The target is a GntR-family DNA-binding transcriptional regulator from Actinomycetes.

Target sequence: MEALRRLDADGLVVIVPQVGCRVATYDACDISNFFAVFAAFEGGIAGVPAARRTEQDLQRLQEVHERIGSICVEPDEVRRGHGYRLLNREFHGVIHGMARSIIEEISLRMWDLSDFLISTAGPSRPLGSALERRHADHQSIYEALVSGDGAAARARMEEHVLDNVSLIRGDLSA

Starting minibinder: MKDRTKKKFKKFIIKFFEEIIEELEKEIKILEKTDDGDDADDLIEALKELIKLVVKVKKKEKKKD

In silico complex, binder last:
Amino acid sequence: MEALRRLDADGLVVIVPQVGCRVATYDACDISNFFAVFAAFEGGIAGVPAARRTEQDLQRLQEVHERIGSICVEPDEVRRGHGYRLLNREFHGVIHGMARSIIEEISLRMWDLSDFLISTAGPSRPLGSALERRHADHQSIYEALVSGDGAAARARMEEHVLDNVSLIRGDLSA
Amino acid sequence: MKDRTKKKFKKFIIKFFEEIIEELEKEIKILEKTDDGDDADDLIEALKELIKLVVKVKKKEKKKD
């Protein structure tokens, strides 16, 4: 409900009607440009918290990460997808809080757009095996934050976000 | 074969980048007014770099092909 309300307010729902199939076609340059901004945005924020993180923040991040691990093996595809999207938002929200970022709403809108693009132009089961790799990406980002390595946190977050482009084309090796 | 969806999405992206720039500028102003010393400076620098990137990418979006 909340994600649809944000997309509707942005006018995105009007652009592509509710589709029963994944036939929406987007310009590759527009997709690339969006993900370039998205990756730089999330990476830049993730790189800031190295000196600011608290034990409480890291504990919260670890707790969300563990819940994502549990949802990744949920057998019901609908519950798995819904749960993953909510927990993914929460994971990245904790990182914004660690950076003392007050622009988390922009982050949520970008994640909503990414999910929308995957849903409308990606493969029929876009989150299948990709969830395991995304979970490993989250572990890698978490480890960089634990060690206070802002450059690594930035780079690993950028890679994590850019990986979504391959879900849209169904090409994980691109 | 029509590209009406492509045109609508391009317009959406350009407007979204404009909104991002505006929000980043507003957040920088807030941070500068409530300056917490070095803590805010790191974030302000990150936001300024992000604005530079988004402006550059928005310019690419506005170019025809």
């Amino acid at each position: 409900m909340e994600a649809l309300r944000r997309l509707d307010a942005d006018g995105l729902v009007v652009i592509v009607p509710q589709v029963g199939c994944r036939v929406a076609t987007y310009d590759a340059c527009d997709i690339s440009n969006f993900f370039a901004v998205f990756a730089a945005f999330e990476g830049g924020i993730a790189g800031v918290p190295a000196a600011r993180r608290t034990e409480q923040d890291l504990q919260r991040l670890q707790e969300v990460h563990e819940r994502i691990g549990s949802i990744c093996v949920e057998p019901d595809e609908v519950r798995r997808g819904h749960g993953y999207r909510l927990l993914n938002r929460e994971f990245h929200g904790v990182i914004h809080g660690m950076a003392r970022s007050i622009i988390e709403e922009i982050s949520l809108r970008m994640w909503d757009l990414s999910d929308f693009l995957i849903s409308t132009a990606g493969p029929s089961r876009p989150l299948g095996s990709a969830l395991e790799r995304r979970h490993a990406d989250h572990q890698s980002i978490y480890e960089a934050l634990v060690s206070g390595d802002g450059a690594a946190a930035r780079a690993r977050m950028e890679e994590h976000v850019l990986d979504n482009v391959s879900l849209i084309r169904g090409d994980l090796s691109a | 074969m029509k590209d009406r969806t492509k045109k609508k999405f391009k317009k959406f992206i350009i407007k979204f980048f404009e909104e991002i720039i505006e929000e980043l500028e507003k957040e920088i102003k807030i941070l500068e007014k409530t300056d917490d010393g070095d803590d805010a400076d790191d974030l302000i620098e990150a936001l300024k770099e992000l604005i530079k990137l988004v402006v550059k990418v928005k310019k690419k979006e506005k170019k025809k092909d």

All structures and outcomes described here are computed predictions, not experimental measurements.

Round 1 makes three replacements in the binder: T5D, F16W and A40T. In its first helix, Thr5 grazes the target and Phe16 lies against target Arg109, Met110 and Leu113; Ala40, in the second helix, has no stable partner. Predicted affinity falls, so the starting design remains the parent sequence. Asp5 gains a salt bridge to target Arg22, but Trp16 loses Leu113. The larger ring may fit this site poorly, though the three effects cannot be separated.

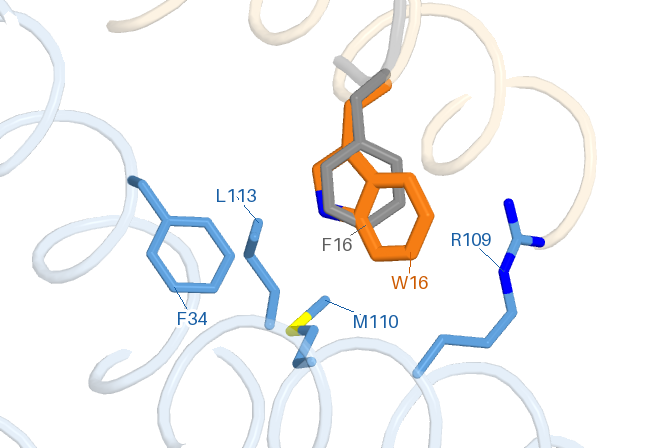
F16W, with the old side chain in gray, the new one in orange, and target Phe34, Arg109, Met110 and Leu113 in blue. Dashes in these pictures mark polar contacts in a single prediction; the text counts only contacts that most of the models share.

Round 2 combines F16L, F17Y and E27I, all in the first helix. Next to Phe16, Phe17 rests on target Phe34 and Val37, while Glu27 meets target Ile102 and Ile103. Computed binding goes down sharply. Ile27 keeps both partners and Tyr17 hydrogen-bonds to the Phe34 backbone, but Leu16 only brushes the target, giving up Met110 and Leu113. Losing the broad ring over that hydrophobic patch is the likeliest cause.

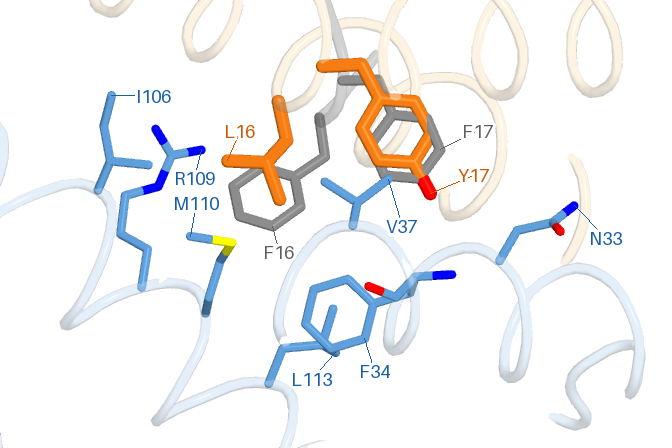
F16L and F17Y near target Phe34, Val37, Arg109, Met110 and Leu113.

Round 3 tries K8M, D38Q and D39W. Lys8, in the first helix, touches target Ile15. In the second, Asp38 skims target Arg52 and Asp39 hydrogen-bonds to it through the backbone. Predicted affinity is essentially unchanged, and the parent sequence stays. Met8 adds target Val14, Gln38 has no lasting contact, and Trp39 spreads across target Val48, Arg52 and Arg100, so covering more surface brings no net gain here.

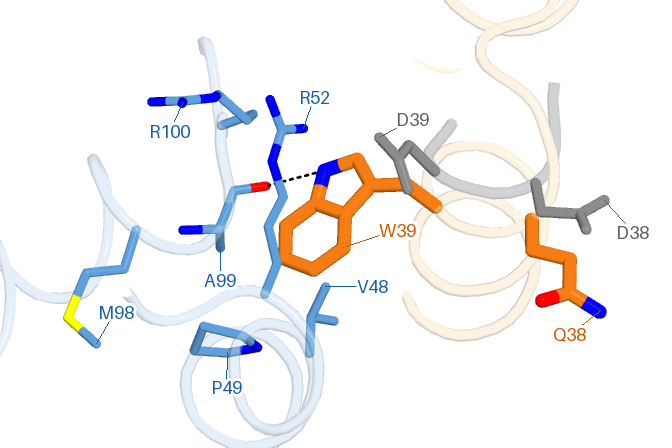
D39W and D38Q with target Val48, Arg52 and Arg100.

Round 4 brings F9R, F12H and I13V to the first helix. Phe9 sits among target Leu12, Tyr26, Asp30, Ile31 and Leu117; Phe12 contacts target Asp10, Leu12, Ile15 and Leu113; Ile13 leans on target Phe34. This variant is expected to be a far weaker binder. It cannot be placed reliably on the target, so its contacts are unknown. Putting charged and polar groups against a largely hydrophobic surface is a plausible explanation.

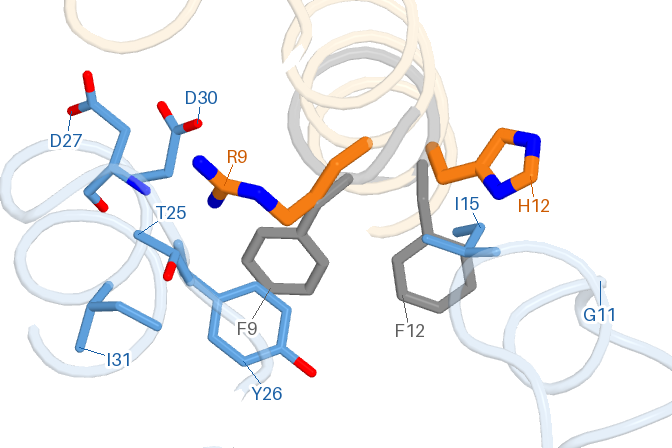
F9R and F12H, with the variant laid onto the earlier design's pose, near target Ile15, Tyr26, Asp30 and Ile31.

In round 5 the replacements are T5I, F12L and E27M. Thr5 lightly touches target Ile15, Val16 and Thr25, Phe12 spans target Ile15 and Leu113, and Glu27 lies by target Ile102 and Ile103. The modelled interaction gets weaker. Ile5 finds target Tyr26 and Met27 moves to target Ile45, while binder Leu12 no longer reaches Ile15. Leucine may be too small to stand in for the ring.

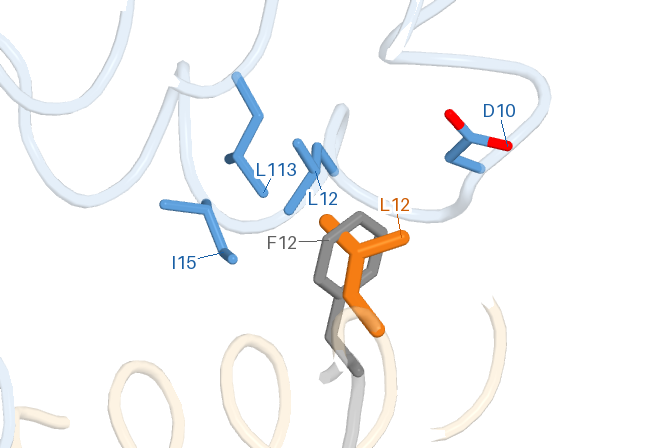
F12L with target Asp10, Leu12, Ile15 and Leu113.

Round 6 tests F9L, L24T and A46I. Phe9 occupies its hydrophobic site, whereas Leu24 in the first helix just reaches target Phe41 and Ile103, and Ala46 in the second grazes target Gly44 and Val48. Computed binding holds about level. Leu9 retains target Tyr26 and Leu117, Thr24 stays peripheral, and Ile46 settles onto Gly44 and Val48. Either leucine is adequate at position 9, or gains elsewhere offset its cost.

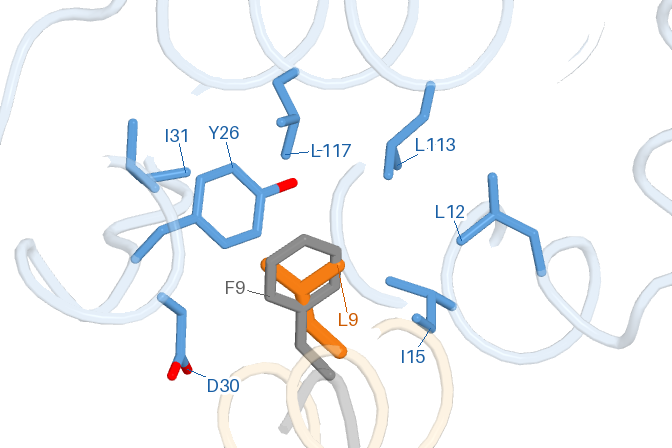
F9L among target Leu12, Tyr26, Asp30, Ile31 and Leu117.

Round 7 introduces K6Q, K8A and D39E. Lys6, in the first helix, runs along target Thr25 and Tyr26, while Lys8 and Asp39 meet target Ile15 and Arg52, respectively. There is little change in predicted affinity. Gln6 keeps Tyr26, Ala8 still touches Ile15, and Glu39 forms a salt bridge with Arg52. Neither lysine's charge appears essential.

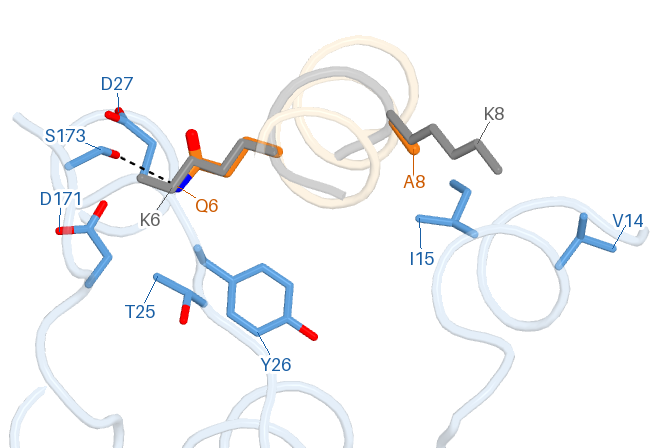
K6Q and K8A beside target Ile15, Thr25 and Tyr26.

Round 8 makes F9I, F12A and L50V. The two phenylalanines share target Leu12, and Leu50, in the second helix, covers target Ala40 and Phe41. The combination is predicted to impair binding. The binder shifts: Ile9 now meets target Ile31, Leu117 and Thr120, Ala12 makes only glancing contacts, and Val50 keeps its partners. Removing both rings probably takes away bulk that holds the first helix in place.

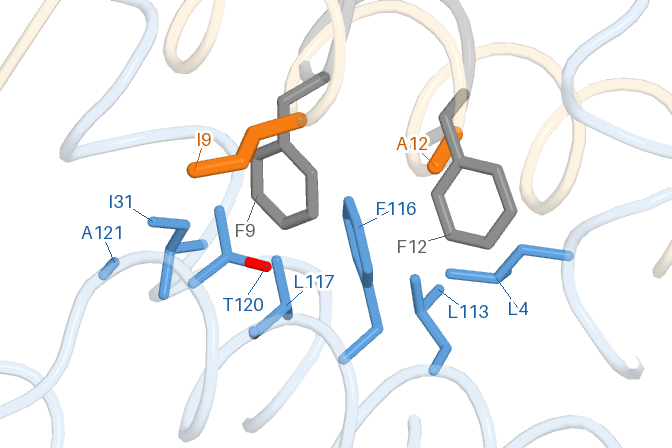
F9I and F12A, with the old binder laid onto the new pose, near target Ile31, Leu113, Leu117 and Thr120.

Round 9 groups T5V, F12L and L47F. Thr5 is at the margin near target Thr25, Phe12 lies over target Leu12 and Leu113, and Leu47 in the second helix skims target Ile45 and Ile103. Predicted affinity falls. Val5 and Phe47 both make firmer contacts, yet binder Leu12 holds only Leu113. F12L has now accompanied a drop with different companions, which suggests that position 12 needs a larger side chain.

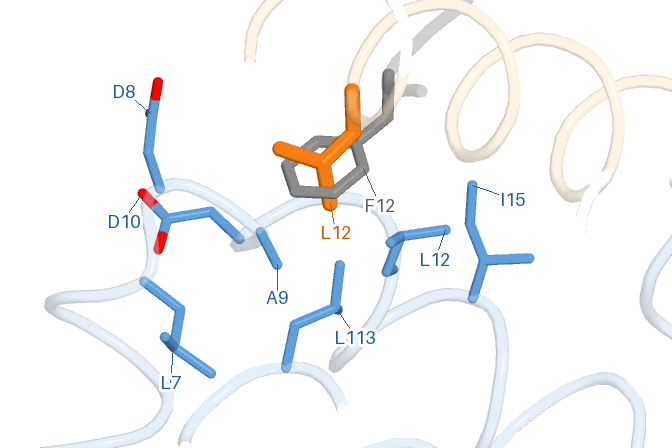
F12L near target Leu7, Asp10, Leu12, Ile15 and Leu113.

Round 10 tries F17Y, E27N and D39Y, where the old residues contact target Phe34 and Val37, Ile102 and Ile103, and Arg52, respectively. The modelled interaction is about as strong as before. Tyr17 hydrogen-bonds to the Phe34 backbone, Asn27 keeps both isoleucines, and Tyr39 hydrogen-bonds to the backbone of target Ala99. That F17Y is tolerated here points further toward F16L as the problem in round 2.

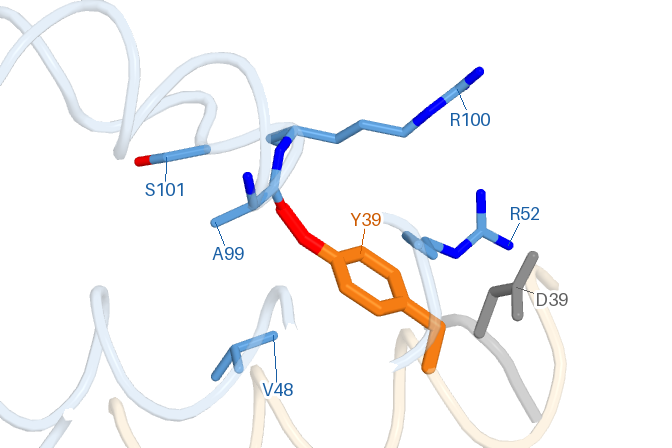
D39Y with target Val48, Arg52, Ala99 and Arg100.

Round 11 places F12Y, E19T and I20Q in the first helix. Phe12 sits by target Leu113, Glu19 pairs with target Arg109 but lies near the like-charged Asp10, and Ile20 presses against target Ile106 and Met110. Computed binding goes down, leaving the starting design as the parent sequence. Tyr12 keeps most of the ring's contacts, Thr19 loses the salt bridge, and Gln20 loses Ile106. The latter two changes seem the likelier causes, with glutamine bringing a polar amide to a greasy surface.

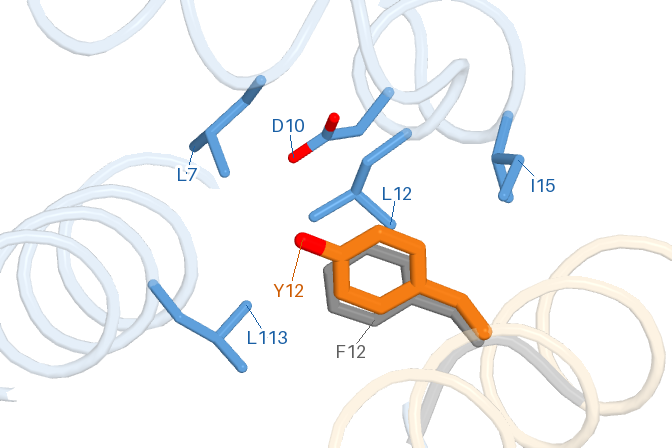
F12Y beside target Asp10, Leu12, Ile15 and Leu113.

Round 12 joins F17Y with L43W and A46L in the second helix. Phe17 rests on target Phe34 and Val37, Leu43 touches target Val48, and Ala46 grazes target Gly44 and Val48. Predicted affinity rises, and this variant becomes the parent sequence. Trp43 reaches target Ile45, Ser101 and Ile102, Leu46 covers Gly44, and Tyr17 makes its backbone hydrogen bond. Binder Ile20 and Leu24 also close onto target Phe41. Since F17Y and a larger residue 46 each appeared earlier without a net gain, the broad indole of Trp43 is a plausible main contributor, but no variant isolates it.

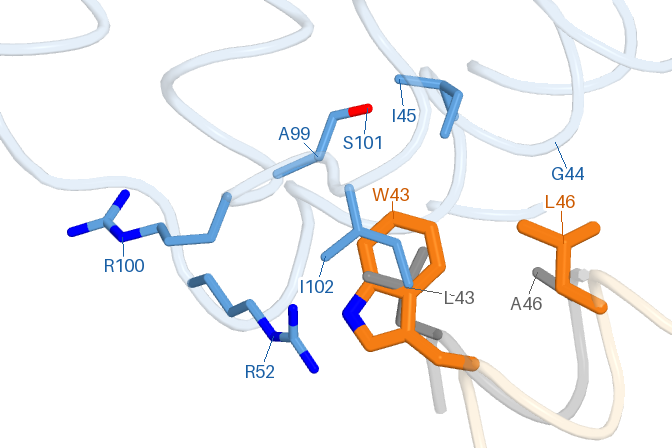
L43W and A46L with target Gly44, Ile45, Ser101 and Ile102.

Round 13 applies F12W, L46F and E49D to the new parent sequence. Here Phe12 contacts target Leu7, Asp10, Leu12 and Leu113, Leu46 covers target Gly44, and Glu49 in the second helix pairs with target Arg154. Computed binding hardly moves. Trp12 adds target Ile15 and a hydrogen bond to the Asp10 backbone, and Phe46 adds target Ile45, but the shorter Asp49 loses its salt bridge. The gains and losses may cancel.

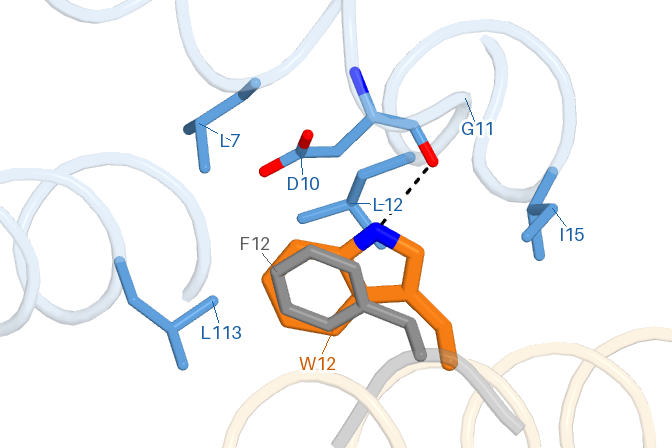
F12W among target Leu7, Asp10, Leu12, Ile15 and Leu113.

Round 14 tests T5S, F12Y and E23D in the first helix. Thr5 hydrogen-bonds to the backbone of target Ile15, Phe12 sits as just described, and Glu23 touches target Ile106 while pairing with Arg109. The variant is expected to bind about as well as the parent sequence, which is retained. Ser5 loses the hydrogen bond and Asp23 the salt bridge, so neither looks critical. Tyr12 keeps all the ring's partners, consistent with a site that accepts various large aromatics.

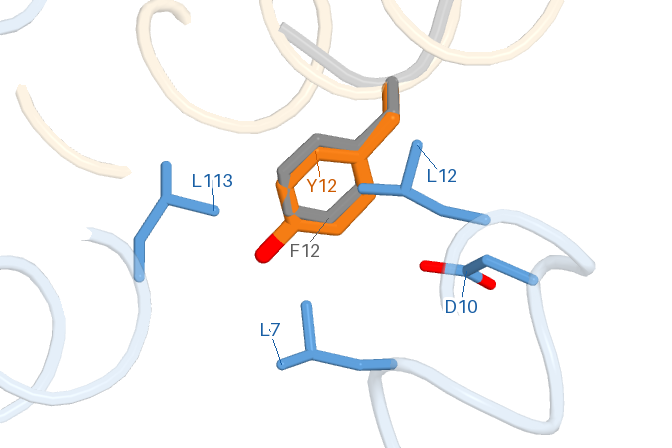
F12Y with target Leu7, Asp10, Leu12 and Leu113.

Round 15 makes F9K, L46K and L47A. Phe9 fills the site lined by target Leu12, Ile31 and Leu117, while Leu46 and Leu47 touch target Gly44 and Ile103, respectively. The modelled interaction gets much weaker. Lys9 abandons those hydrophobic partners and lies along target Thr25 and Tyr26, Lys46 moves to target Val48, and Ala47 loses contact. As in round 4, a charge at position 9 looks costly, although both rounds carry other replacements.

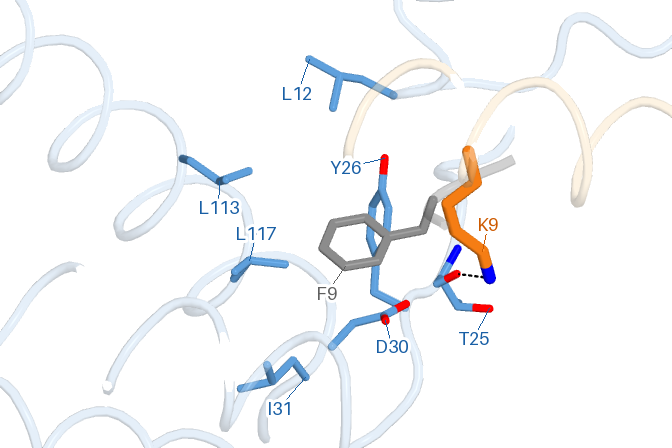
F9K near target Leu12, Thr25, Tyr26, Ile31 and Leu117.

Round 16 combines K10R in the first helix with V54T and K64R in the second. Lys10 only brushes target Asp30, Val54 touches target Phe41, and Lys64 pairs with target Asp27. These replacements are predicted to improve binding, and all three pass into the parent sequence. Arg10 and Arg64 each form salt bridges with both Asp27 and Asp30, and Arg64 also meets target Cys29, while Thr54 makes only light contact. The likely advantage is that arginine's wide guanidinium group can engage neighbouring carboxylates more readily than lysine's amine.

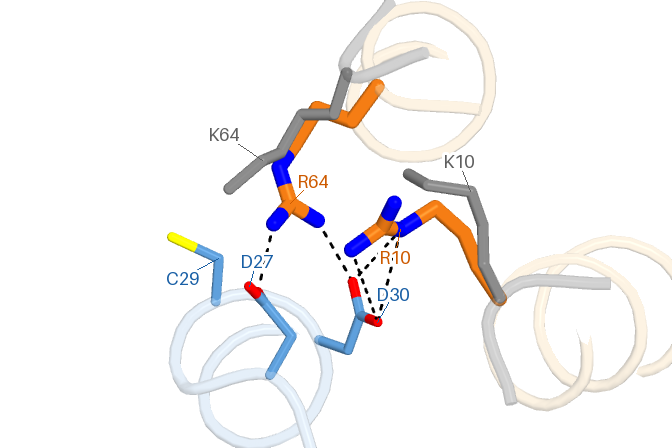
K64R and K10R beside target Asp27, Cys29 and Asp30.

Round 17 introduces I13K, E23M and E27Q. Ile13 skims target Phe34 and Leu113, Glu23 contacts target Ile106 and Arg109, and Glu27 grazes target Ile102. Predicted affinity falls, and the parent sequence stands. Lys13 pairs with target Asp30, but Arg10 loses its bridge to target Asp27 and Phe9 loses target Leu117. Met23 lies on target Glu105 and Ile106 without the salt bridge, and Gln27 stays marginal. An added charge at position 13 may disturb its neighbours more than it contributes.

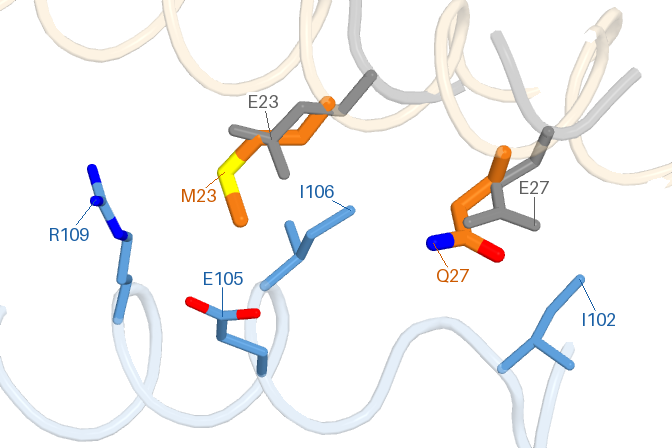
E23M and E27Q with target Ile102, Glu105, Ile106 and Arg109.

The best design overall comes from round 16 and carries K10R, F17Y, L43W, A46L, V54T and K64R. It is expected to be a stronger binder than the starting design, and its interface is modelled with confidence.

Final sequence: MKDRTKKKFRKFIIKFYEEIIEELEKEIKILEKTDDGDDADDWIELLKELIKLTVKVKKKEKKRD

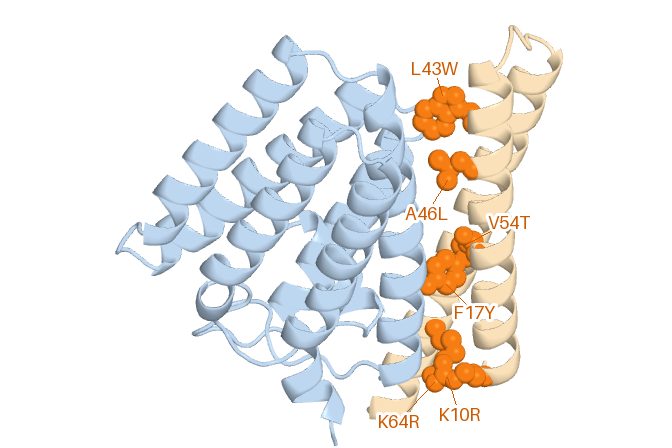
The whole final complex, with the target in pale blue, the binder in pale orange, and side chains that differ from the start as orange spheres.

Against this target, the predictions favor a hydrophobic face on the binder's first helix. That means phenylalanine, or perhaps leucine, at position 9 against target Tyr26 and Leu117; a large aromatic at 12 against target Leu113; and phenylalanine at 16 over target Arg109, Met110 and Leu113. Tyr17 adds a hydrogen bond to the backbone of target Phe34, and Ile20 and Leu24 extend the face to target Phe41 and Ile106.

On the second helix, they favor tryptophan at 43 by target Ile45 and Ile102, with hydrophobic residues at 46 and 50 over target Gly44, Ala40 and Phe41. Arginines at 10 and 64 suit the target's acidic Asp27 and Asp30, while binder positions 6, 8 and 39 tolerate variety. Because replacements always came in groups, these preferences are inferences, but the predictions argue against a positive charge at 9 or 13, a small or aliphatic residue at 12, leucine or tryptophan at 16, and probably a polar side chain at 20.